Fitting a nanobody to a helical face of a Roadblock/LAMTOR2 protein

A surface that mixes greasy and charged side chains poses a double problem: a binder has to cover the nonpolar atoms while giving nearby polar groups either a partner or access to water. The target here, a Roadblock/LAMTOR2 domain-containing protein from Neisseriaceae, presents such a surface on helices near its two ends, where methionine, leucine and tryptophan lie among acids, bases and amides. All structures and changes in binding described here are computed predictions, not measurements.

The target sequence is: MDSNVRMIELTLQDLNASSSDITASALISSDGLPIATALPHDVIADRVGGMTAALLALGNRATRELRCGTMSQVTVQGDDGLIVLVQASPESLLIITAKHEAKLGLILLSARQAVKQMSEWIEE

The starting nanobody is: QLQLVESGGGLVQAGGSLRLSCTASGSFSGPGWFRQGPGKEREFVAYINTGGSIIYYADSVKGRFTISRDNAKNTLYLQMNSLKSEDTAVYYCAAHDLEADYKIVWGKGTRVTVSS

Backbone model:
């Protein structure tokens, strides 16, 4: 029994329920391991983990090379959806998918609120 | 500053029932009820989100405990039925303070003792 992981999972489920535009979410370690997920059953968590780690590495490299400071978020806009990645702790990231018509500012607000709620349960 | 006050604890015989309440001084969201038994770490018991659409129970209490909330009264409830000696613990409610940047707040706890 891992109460911390369960609490993170419930927070992710609540995040998804808080907006009709949010379709999935997961907390991923910086090295790409899924910590907790609220993903559709046909989405493979380990692949989401790997994609998240790759985006983190590229984002950190880009912000450093181009002198933009510390990476705080990554947004990938597709024609059928939006992917948002935000730092949750020094060693973990929150990834969210949303409908393409979602308003990014509202998604980011919800993401930051979820990170604050999860912070008690994230082990460091 | 959000304050949480638990009530309803006490001594009850095995097989009995008890209802716990947690009253908040203002608006709050999850996470719900936890407990700490003698010599054990605090463990999760039950969760309900603000809208009541997501409810979850620890395996050890499924089918015996029911969580609910009354948002008009800022109150969280835990109905505990078919109590066992293993349910003996201090029960805590926890909530996020929406006005304090979602910081988690814990109540002082209410003691439940199940005698056999």

Numbering runs sequentially along each chain and follows no antibody scheme. Each step makes a mutation in the reference, the best nanobody so far, and is judged against it.

The first step, D101Y in the binder's CDR3 loop, reduces predicted binding. D101 lies against target K116 and forms a salt bridge with it, whereas the tyrosine variant cannot be placed reliably. Both charge and size change, so this step alone cannot say which matters.

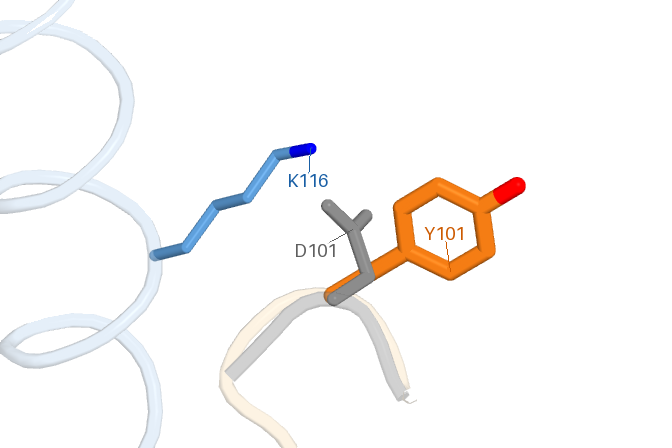
D101Y laid onto the earlier pose beside target K116, with the old side chain gray, the new one orange and the target blue. These views use one predicted model apiece and draw its polar contacts as dashes; the text counts only contacts that most of the models share.

H96T, near the start of CDR3, is inferior by the score. The histidine rests against target Q117, and the threonine's position is uncertain. A short, branched side chain may fail to fill the space that the flat ring occupies.

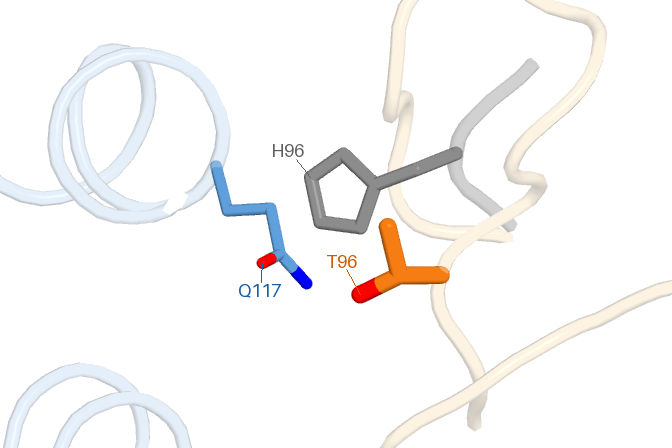
H96T shown with target Q117.

With N49D in CDR2, the modelled interaction gets weaker. N49 touches target D14 and hydrogen bonds to it. The variant has no dependable model, but trading an amide donor for a carboxylate plausibly removes that bond and brings like charges together.

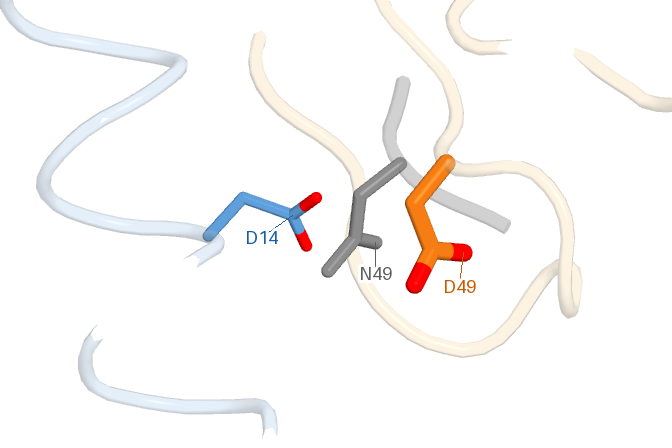
N49D beside target D14.

Y47W, just before CDR2, also reduces predicted binding. Y47 covers target L10, a natural pairing of a ring with an aliphatic side chain. Where the tryptophan would settle is unclear, though its larger ring may crowd the helix. The starting design remains the reference.

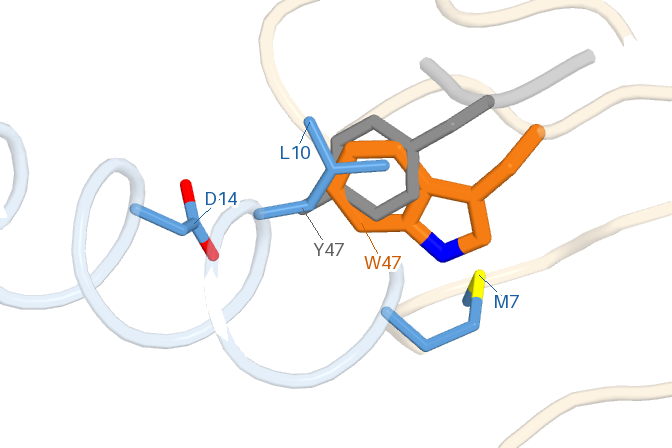
Y47W with target M7, L10 and D14.

I104L in CDR3 improves predicted binding and becomes the reference. Both side chains lie against target E120 and W121, so the gain involves no new partner. Leucine branches farther from the backbone than isoleucine, which may let the same nonpolar volume fit more comfortably beside the tryptophan.

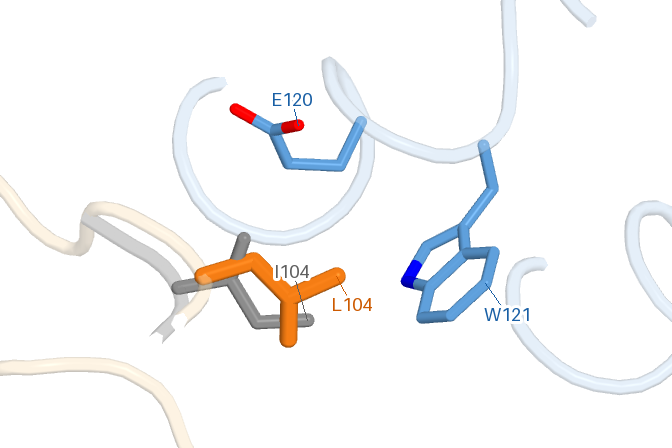
I104L next to target E120 and W121.

L98V, in the same loop, is superior by the score and is carried forward. Neither leucine nor valine keeps a steady contact with the target here, so the contacts do not explain the gain. An effect on loop shape is one possibility.

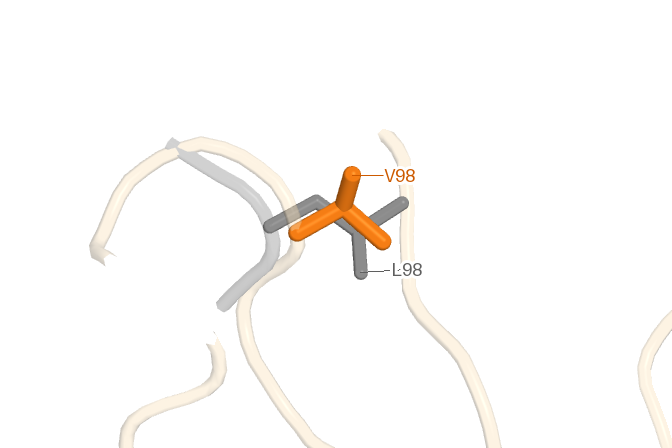
L98V, with no target residue near enough to draw.

After Y56R, on the strand following CDR2, the modelled interaction gets much weaker. Y56 hydrogen bonds to target R6 and lies across R6 and L10. The arginine variant gives no trustworthy arrangement, but it probably suffers from losing the aromatic surface and setting a positive charge beside another.

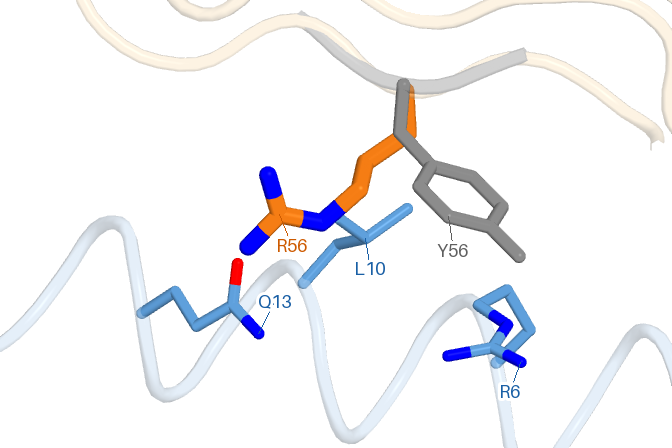
Y56R laid onto the earlier pose, with target R6, L10 and Q13.

L104Y sharply reduces predicted binding. The leucine sits against target E120 and W121, and no reliable placement emerges for the tyrosine. A longer, rigid ring may be too much for a space that accepts leucine or isoleucine.

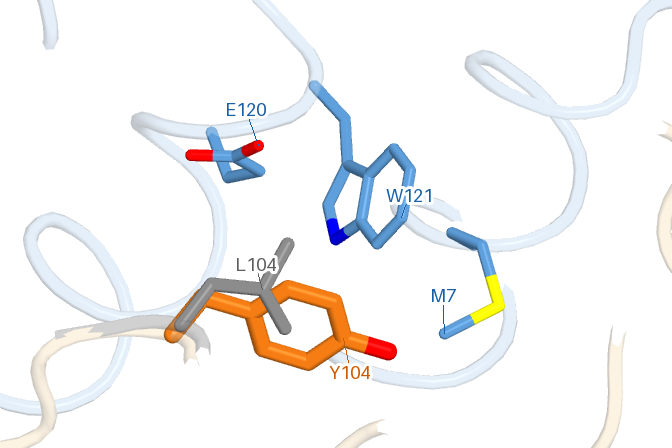
L104Y with target M7, E120 and W121.

H96R is far inferior by the score. In the current reference, H96 touches target Q117 and E120 and hydrogen bonds to W121. Arginine might seem a good partner for the glutamate, but the variant cannot be positioned with confidence. Since threonine also loses, the site appears to favor histidine's particular shape and bonding geometry.

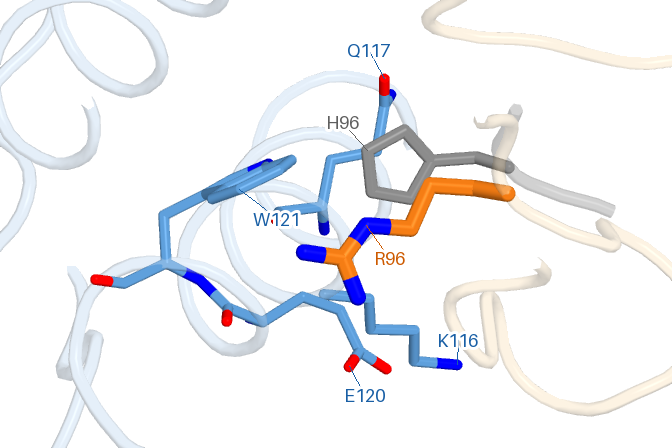
H96R laid onto the earlier pose, among target K116, Q117, E120 and W121.

With L104W, the modelled interaction gets far weaker. The leucine's packing against target E120 and W121 gives way to an uncertain arrangement. Both aromatic replacements do badly, which suggests a limit on size that extra nonpolar surface cannot offset.

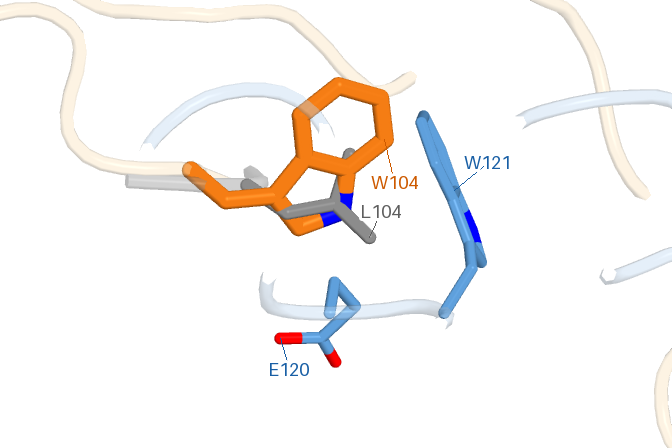
L104W beside target E120 and W121.

S29T in CDR1 improves predicted binding and joins the reference. The serine hydrogen bonds to target Q117, while the threonine only grazes D14 and Q117. These contacts do not account for the improvement, although the added methyl group might steady the loop.

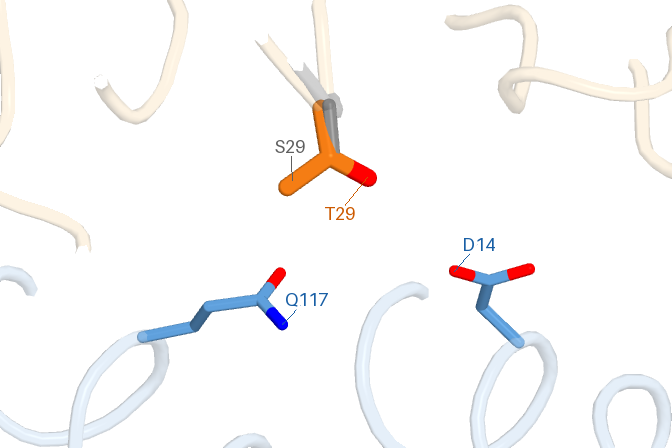
S29T with target D14 and Q117.

T50D in CDR2 is superior by the score and is kept too. Neither residue holds a lasting contact with the target, but elsewhere the backbone of binder L104 gains a hydrogen bond to target E120. The benefit may be indirect, perhaps a small shift in how the nanobody sits.

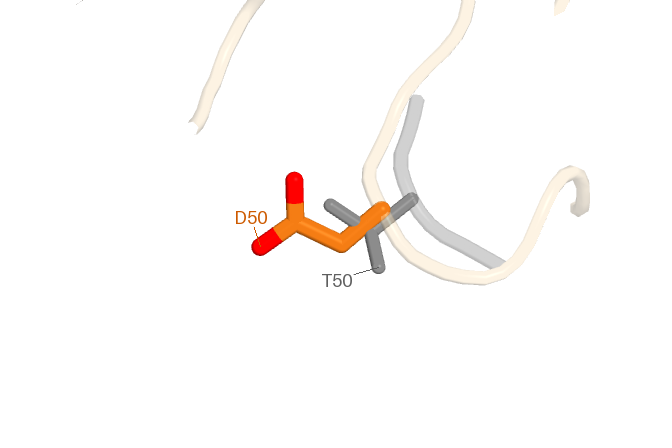
T50D, with no target residue close enough to show.

Predicted binding is greatly reduced by N49R. The arginine still touches target D14 and replaces the asparagine's hydrogen bond with a salt bridge, while binder Y47 gains a hydrogen bond to D14. However, binder F44 loses contact with target S3, and the bond from the L104 backbone to target E120 disappears. Accommodating the long side chain seems to disturb the wider interface, so an attractive local pair can come with an overall loss.

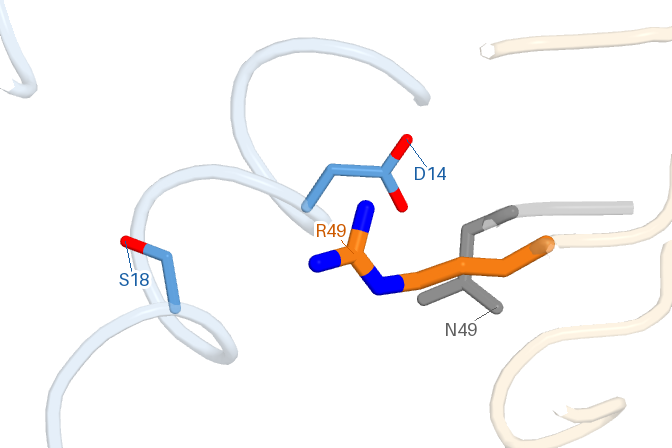
N49R with target D14 and S18.

D50N makes the modelled interaction weaker, and D50 stays. Like the aspartate, the asparagine has no stable contact with the target, but neighboring binder N49 stops packing against target D14. Aspartate outranks both threonine and the similarly sized asparagine, hinting that its charge helps indirectly.

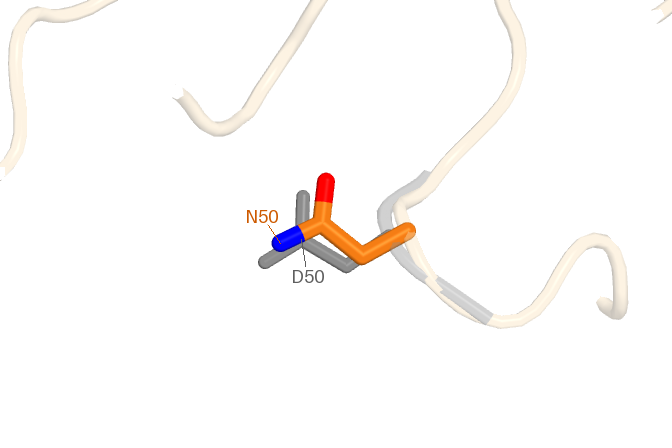
D50N, with no target residue within drawing range.

D101N leaves predicted binding essentially unchanged, so the reference keeps D101. The asparagine still lies against target K116, with a hydrogen bond in place of the salt bridge. A negative charge therefore looks dispensable here, and the earlier loss with tyrosine more likely reflects bulk or shape.

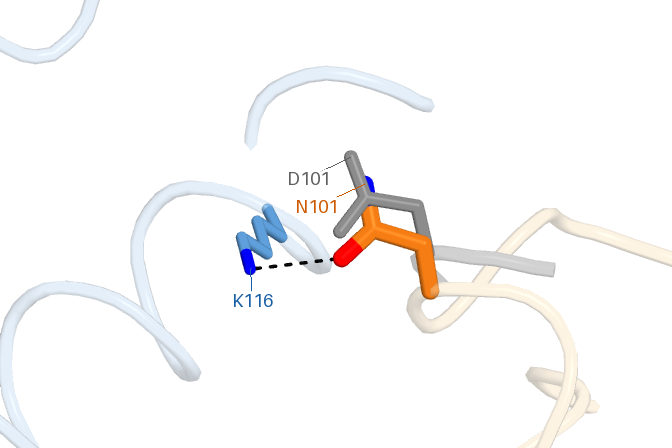
D101N beside target K116.

Y102H in CDR3 is much inferior by the score. Y102 hydrogen bonds to target Q113 and spans Q113, K116 and Q117. The histidine still touches both glutamines, but it bonds to Q117 instead and no longer packs against K116. Across the interface, binder F44 loses its backbone hydrogen bond to target S3 and its packing against S3 and R6. The larger ring may help to hold the whole nanobody in position.

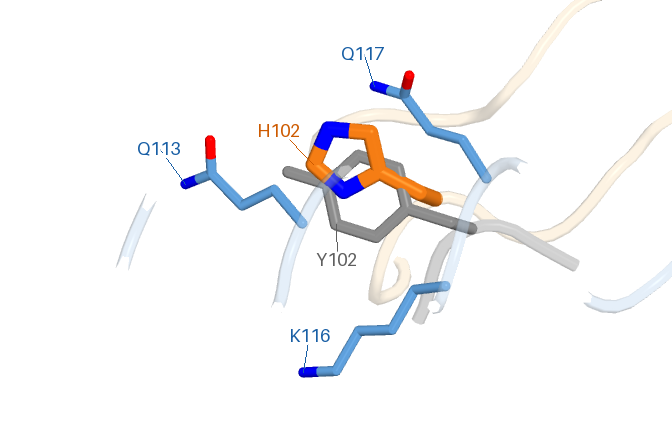
Y102H with target Q113, K116 and Q117.

The best design of the series carries S29T, T50D, L98V and I104L. It is far superior to the start by the score, and its interface is predicted with confidence.

Its sequence is: QLQLVESGGGLVQAGGSLRLSCTASGSFTGPGWFRQGPGKEREFVAYINDGGSIIYYADSVKGRFTISRDNAKNTLYLQMNSLKSEDTAVYYCAAHDVEADYKLVWGKGTRVTVSS

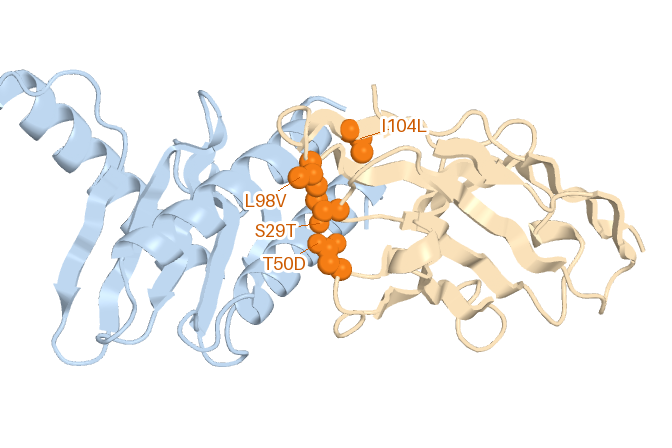
The whole final complex, with the target pale blue, the binder pale orange and the side chains that differ from the start as orange spheres.

For this target, the predictions favor aromatic cover over the nonpolar patch. Binder F34, F44 and Y47 share target M7, binder F44, Y47 and Y56 cover L10, and binder F34 and W106 meet W121. Binder W106 also hydrogen bonds to target E124, and I54 lies against Q13 and D14. The roles of F34, F44, I54 and W106 rest on the modelled structure alone, since none is mutated.

Among the binder positions tested, the predictions favor tyrosine at 56 and 102, where it combines packing with a hydrogen bond, and tyrosine over tryptophan at 47. They prefer histidine at 96 and leucine at 104 beside target E120 and W121, asparagine at 49 facing D14, and a small polar residue, aspartate or asparagine, at 101 facing K116. Threonine at 29, aspartate at 50 and valine at 98 are preferred despite little or no direct contact.

The predictions argue against aromatic bulk at binder 101 or 104, arginine at 49, 56 or 96, an acid at 49, and shrinking 96 to threonine or 102 to histidine. On this helical face, they appear to reward a matching shape and well-placed hydrogen bonds more than added size or an extra salt bridge.